User: The target is an O-methyltransferase from Bacteroidota.

Target sequence: MIVKESQKDAGFSTLVETGTYYGDMIYAQLDNFSRIYSIELSERLYRKAKRRFKKNESVTLLHGDSSEVLHEIVPKFKEPVLFWLDGHYSGGITAQGKLDTPIWEELTTILQSGVRHMILIDDARCFEEKRKDYPSIEELKSLILSVYPQSHIVVKDDVVRIKLIGE

Starting minibinder: MSEEELERELRRLLRRLREAAERSEREGNLVLAAIVRPYIGFIEARASVPVEARIRAIRRFLRHREWVAEGWREAQRQ

In silico complex, binder last:
Amino acid sequence: MIVKESQKDAGFSTLVETGTYYGDMIYAQLDNFSRIYSIELSERLYRKAKRRFKKNESVTLLHGDSSEVLHEIVPKFKEPVLFWLDGHYSGGITAQGKLDTPIWEELTTILQSGVRHMILIDDARCFEEKRKDYPSIEELKSLILSVYPQSHIVVKDDVVRIKLIGE
Amino acid sequence: MSEEELERELRRLLRRLREAAERSEREGNLVLAAIVRPYIGFIEARASVPVEARIRAIRRFLRHREWVAEGWREAQRQ
């Protein structure tokens, strides 16, 4: 599993996920991270996940728009974090030819923090098409490399894998 | 808003983004400039997207980048 492999290679203690859904990623990663933050826009799904992980003190469920929540919490991380970003669920109802996809905003928030985080973006195929509501892979690379020119960006197994490297 | 007013607002917001990038470069905040300039390119590549949607996107970007307010530039000087 890419999240566990990435954690093992870099030694991250914190996972931040956008798009909790039913909580399956949290459940799979409970033994791999000492802290897990998971963000869910749907109040119903948020409440279910909060009940599911009620006794797991390492898990923090956050209800809200992922771009807004990340803007609040990312500046508080002073050590590298592994970010699992859901390219599919962010901003759902506005995807029909609009520029409301949160991925650009989420990336800029993480990049601006000054910490060399690792970023995994699910559903990479959404960025490989010339869709007007999503940035292209080339636009994502341009953004990332403009801030951290030594970073590694690859697409593998339908995931955009970004390791921030720099001074 | 009329279409003419929307076009005027979009031009104003794009000017704000360019001014933010130029000021960031002048003040030595290269990270902020490196974030803003690719965003301008992203928006400009999407001229076929409705003006209102581009306006909303830029406003959200500016809000999160402190923008709008000179306070962001003051915080970056420290």

Reply: All structures and binding changes here are computed predictions, not laboratory measurements.

User: What do I43T and R56A do to the binder?

Reply: They make it a poorer predicted binder, so the start remains the parent. I43, in helix 2, only grazes target L99, and R56, in helix 3, grazes target K98 and D100. Neither replacement keeps a steady contact, and binder H64 and R65 also lose some hold.

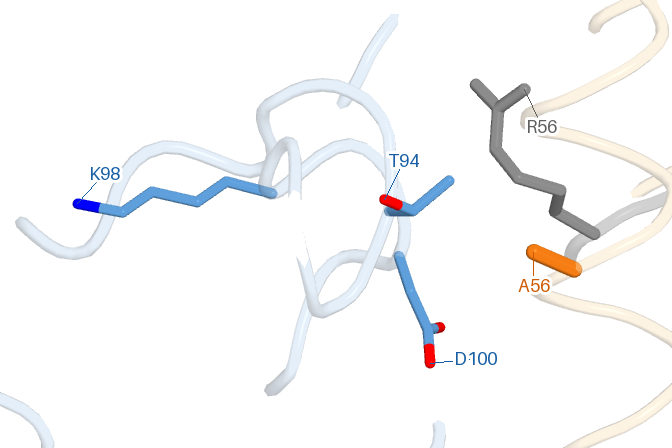
R56A near target K98 and D100, with the old side chain gray, the new one orange and target residues blue. In every panel, a dashed line is a polar contact in that particular model; the text goes by what most predictions agree on, which may be fewer bonds.

User: What about R46A with R65K?

Reply: Expected affinity falls sharply, and the pair is dropped. In the parent, loop residue R46 hydrogen-bonds to the backbone of target K132 and Y134 and forms a salt bridge with E139. R65, in helix 3, pairs with target E105 and bonds to T109 and Q112. Alanine cannot make these bonds and lysine offers fewer donors, which may be why the variant has no reliable placement.

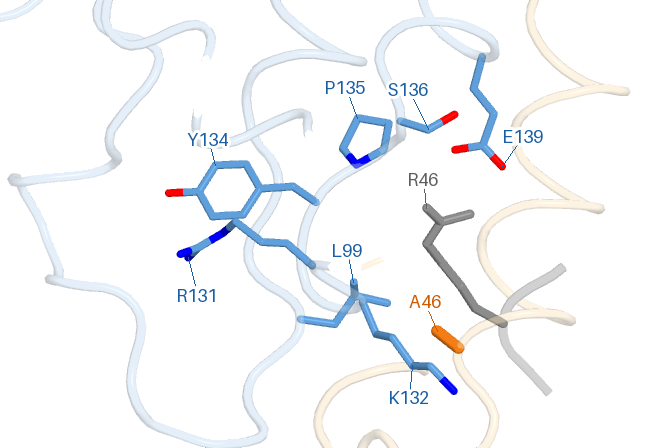
R46A beside target K132, Y134 and E139.

User: And Y39T alone?

Reply: This is a better predicted binder and becomes the parent. In helix 2, tyrosine rests against target W104, while threonine keeps that contact and adds a hydrogen bond to it. Binder F61 also settles against target T108, so the gain may be partly indirect.

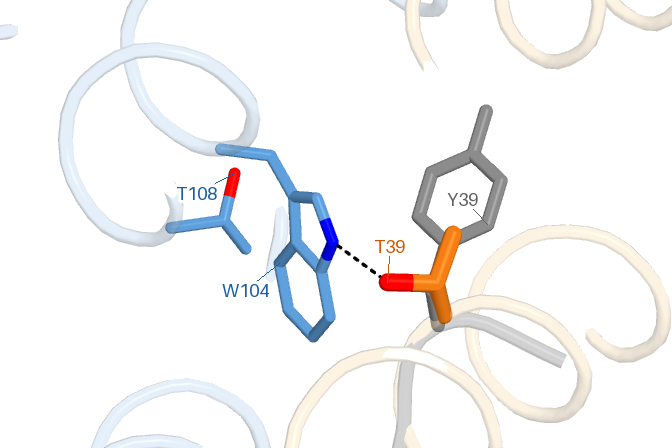
Y39T with target W104 and T108.

User: How does I35W with F42L fare?

Reply: It is a much poorer predicted binder, and the parent stays. In helix 2, I35 sits against target T108, Q112 and V147, and F42 against L99, W104 and P135. The variant cannot be placed with confidence. Tryptophan may crowd the first site, or leucine may underfill the second.

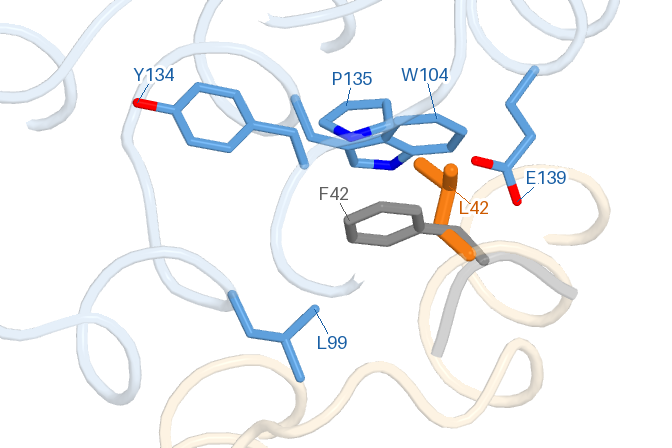
F42L, overlaid on the parent's pose, near target L99, W104 and P135.

User: What happens with A34L and T39Y?

Reply: Together they are expected to reduce affinity greatly and are not kept. A34, in helix 2, lies against target S146 and V147, with a backbone hydrogen bond to S146, while T39 bonds to target W104. No dependable pose emerges. The start accommodates Y39, so I suspect leucine fits badly here.

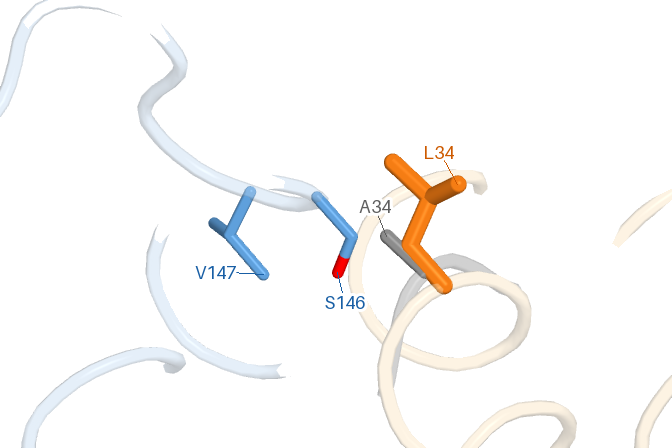
A34L next to target S146 and V147.

User: What do S48T and R56K change?

Reply: Predicted affinity is about the same, and the parent stays. Either residue at loop position 48 merely brushes target K132. R56 has a salt bridge to target D100 that lysine does not maintain, suggesting it is dispensable in this parent.

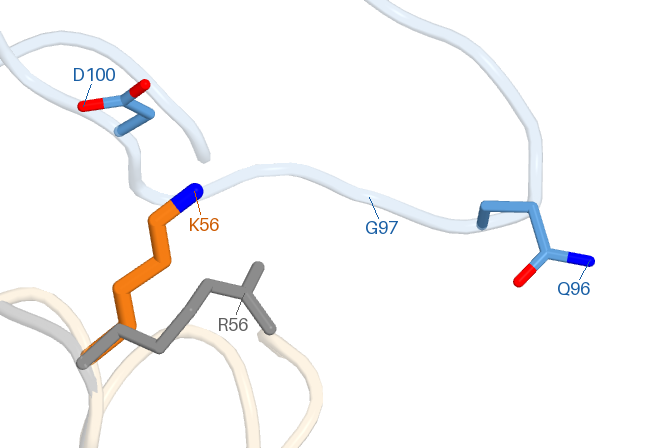
R56K near target D100.

User: And T39L with R63Y?

Reply: The result is a far poorer predicted binder and is set aside. Leucine still touches target W104 but lacks threonine's hydrogen-bonding hydroxyl. In helix 3, uncharged tyrosine gives up R63's salt bridge to target E68. Binder F61 and H64 lose contacts too, so no single cause stands out.

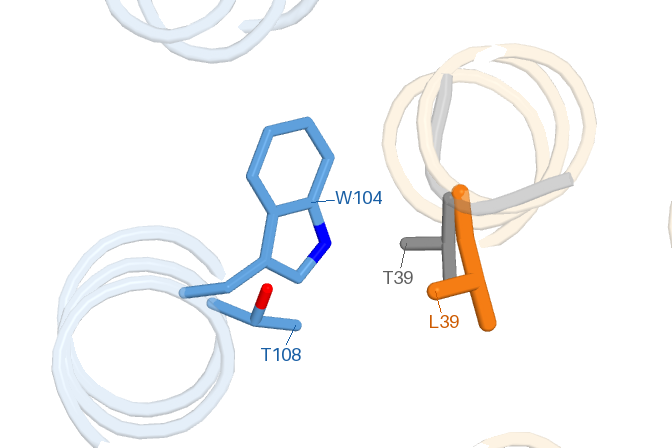
T39L with target W104 and T108.

User: What comes of P38H and A57V?

Reply: They are expected to enhance affinity, and the variant is the new parent. In helix 2, histidine keeps proline's contacts with target W104 and L143 and adds hydrogen bonds to the side chain and backbone of S142. Its ring plausibly suits this partly polar, partly greasy patch. In helix 3, A57 touches target D100, whereas valine meets the hydrophobic L99. Either substitution could help, though binder A34 loses its hold on target S146 and V147.

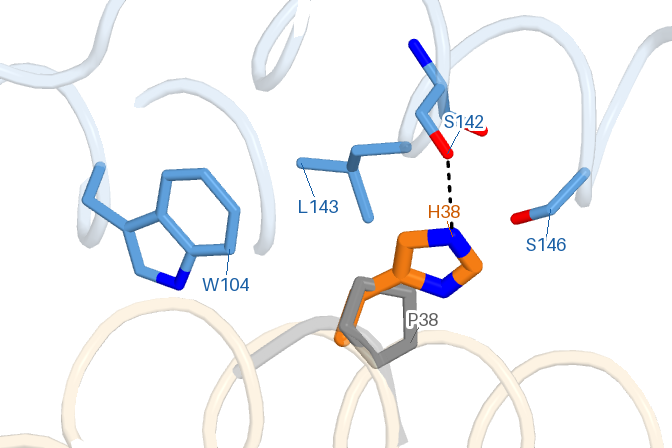
P38H among target W104, S142 and L143.

User: How about R60E and F61W in helix 3?

Reply: The pair gives a poorer predicted binder and is discarded. R60 lies against target E105, but glutamate makes no lasting contact, perhaps because like charges repel. Tryptophan hydrogen-bonds to target E105 and T108, which F61 only skims, yet the design still loses overall.

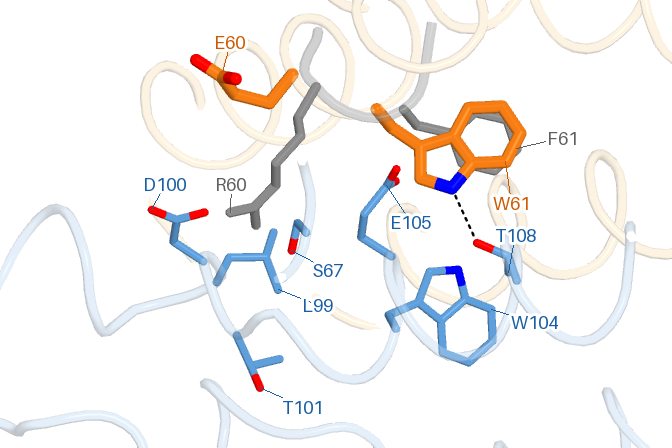
R60E and F61W near target E105 and T108.

User: What do H38E and H64R do?

Reply: A large drop in affinity is expected, so the parent stands. E38 retains histidine's packing and a bond to target S142, but loses the bond to its backbone. In helix 3, H64 bonds to target E68 and touches H71, while arginine forms salt bridges with E68 and E105. Binder R56 loses its bridge to target D100. These contacts hardly explain such a drop, though burying a charge beside target W104 and L143 may be costly.

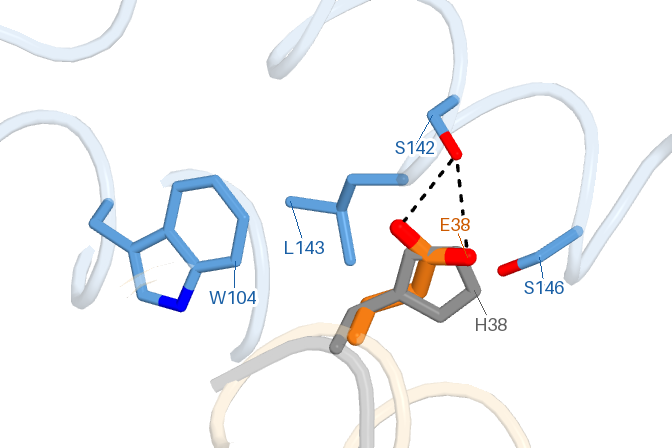
H38E among target W104, S142 and L143.

User: And F42W with S48T?

Reply: This variant is a poorer predicted binder and is not retained. Tryptophan touches target L99, W104 and P135 just as phenylalanine does, and T48 gains a hydrogen bond to target K132. The contacts show no loss. S48T was part of a neutral round on an earlier parent, so the larger ring is my tentative suspect.

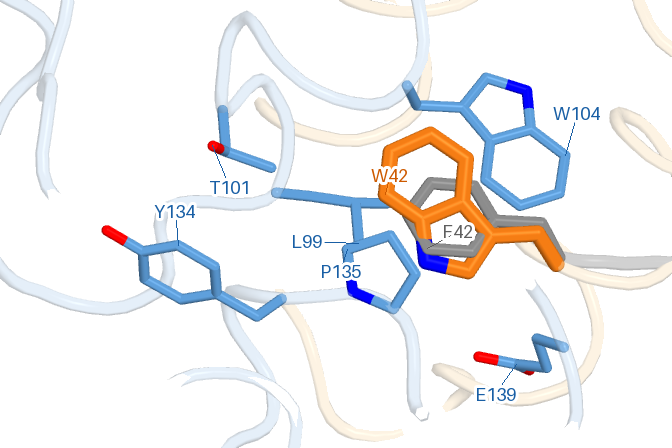
F42W beside target L99, W104 and P135.

User: What about P50Y?

Reply: It is expected to reduce affinity, leaving the parent unchanged. Both residues only skim target G97, so contacts give no explanation. Proline's rigidity may help shape this binder loop.

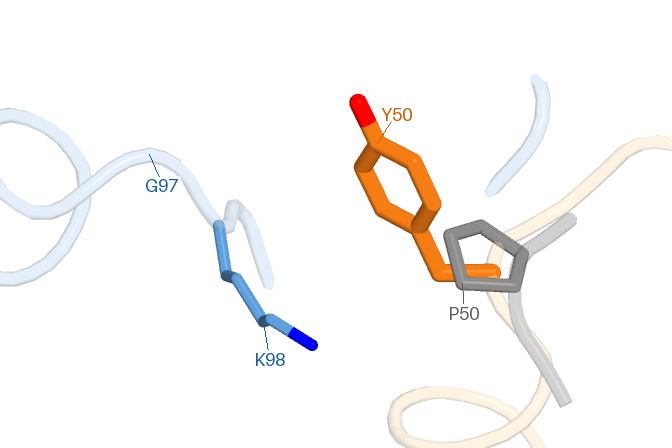
P50Y near target G97 and K98.

User: How do R56M and R60A fare?

Reply: Predicted binding weakens, and neither is carried forward. M56 trades the salt bridge with target D100 for contact with G97, and A60 scarcely reaches target E105, where arginine rested. Removing both positive charges probably makes helix 3 a worse match for this acidic stretch.

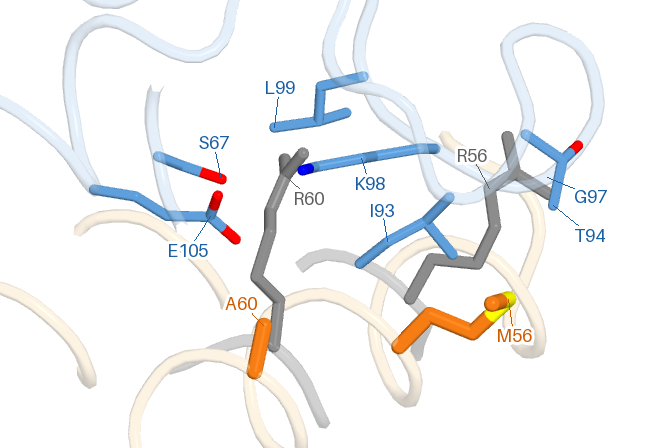
R56M and R60A near target G97 and E105.

User: What happens with F42D and R46E?

Reply: They yield a much poorer predicted binder with no trustworthy pose, and are dropped. Aspartate replaces the ring that lies against target L99, W104 and P135 with a charge. Glutamate cannot donate R46's hydrogen bonds to the backbone of target K132 and Y134, and would likely repel E139.

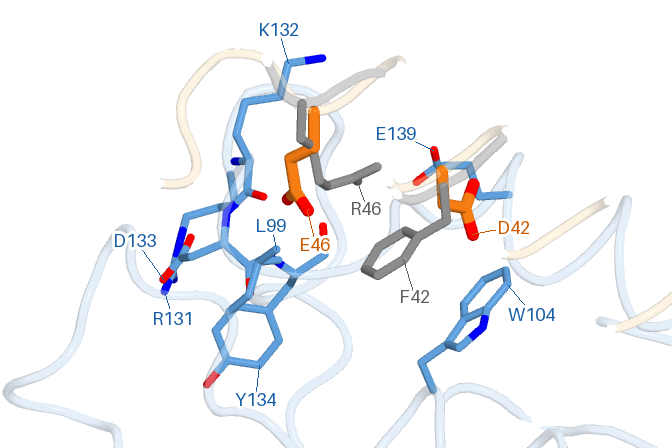
F42D and R46E, overlaid on the parent's pose, near target W104, K132, Y134 and E139.

User: And A34I with T39Y?

Reply: This combination is expected to enhance affinity and becomes the parent. A34 now only brushes target S146, whereas isoleucine lies against both S146 and V147. Y39 exchanges threonine's hydrogen bond to target W104 for packing. Binder N29 gains a bond to target Q112, and H38 gains one to S146 while losing that to the S142 backbone. The contrast with A34L plus T39Y could reflect isoleucine's shape or room made by the intervening P38H and A57V.

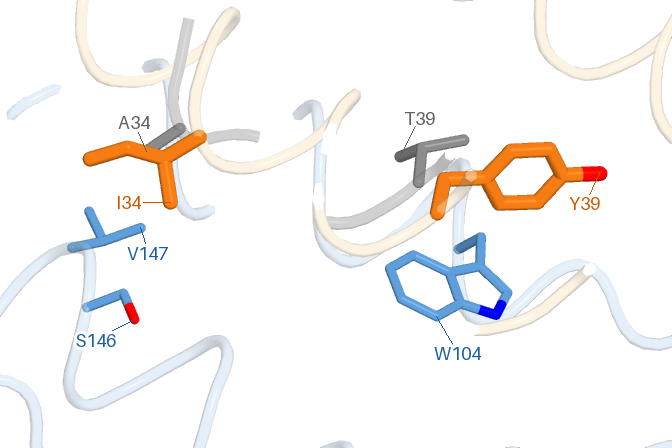
A34I and T39Y with target W104, S146 and V147.

User: Which design is best overall, and what does this target want?

Reply: The best is this latest parent, a far better predicted binder than the start, with a confidently modelled interface. Its net substitutions are A34I, P38H and A57V.

Final sequence: MSEEELERELRRLLRRLREAAERSEREGNLVLAIIVRHYIGFIEARASVPVEARIRVIRRFLRHREWVAEGWREAQRQ

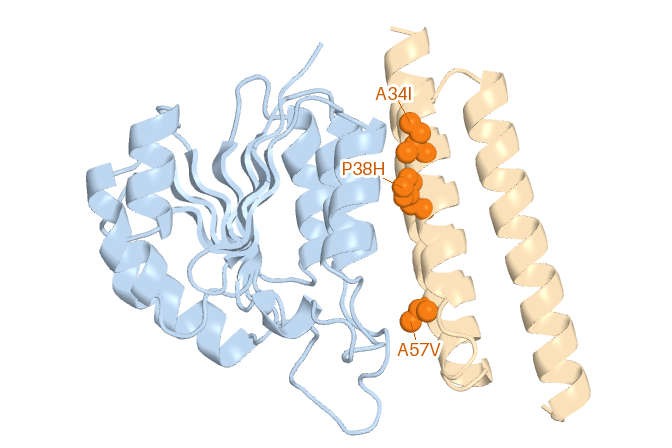
The final complex, with the target pale blue, the binder pale orange and side chains differing from the start as orange spheres.

The predictions favor a hydrophobic face on helix 2: I34 against target S146 and V147, I35 against T108, L111 and L143, and F42 against L99, W104 and P135. Binder H38 adds a ring that both packs and hydrogen-bonds near target S142 and S146. Position 39 meets target W104, with threonine or tyrosine serving depending on context, and binder V57 covers target L99.

Around this core, they favor arginines: binder R46 for target E139 and the nearby backbone, R60 for target E105 and, less clearly, R56 for target D100. Binder H64 adds hydrogen bonds at target E105 and T109.

They disfavor replacing P50 with tyrosine and, less certainly because these substitutions come in pairs, acidic residues at binder positions 38, 42, 46 and 60, tryptophan at 35, and either leucine or tryptophan at 42.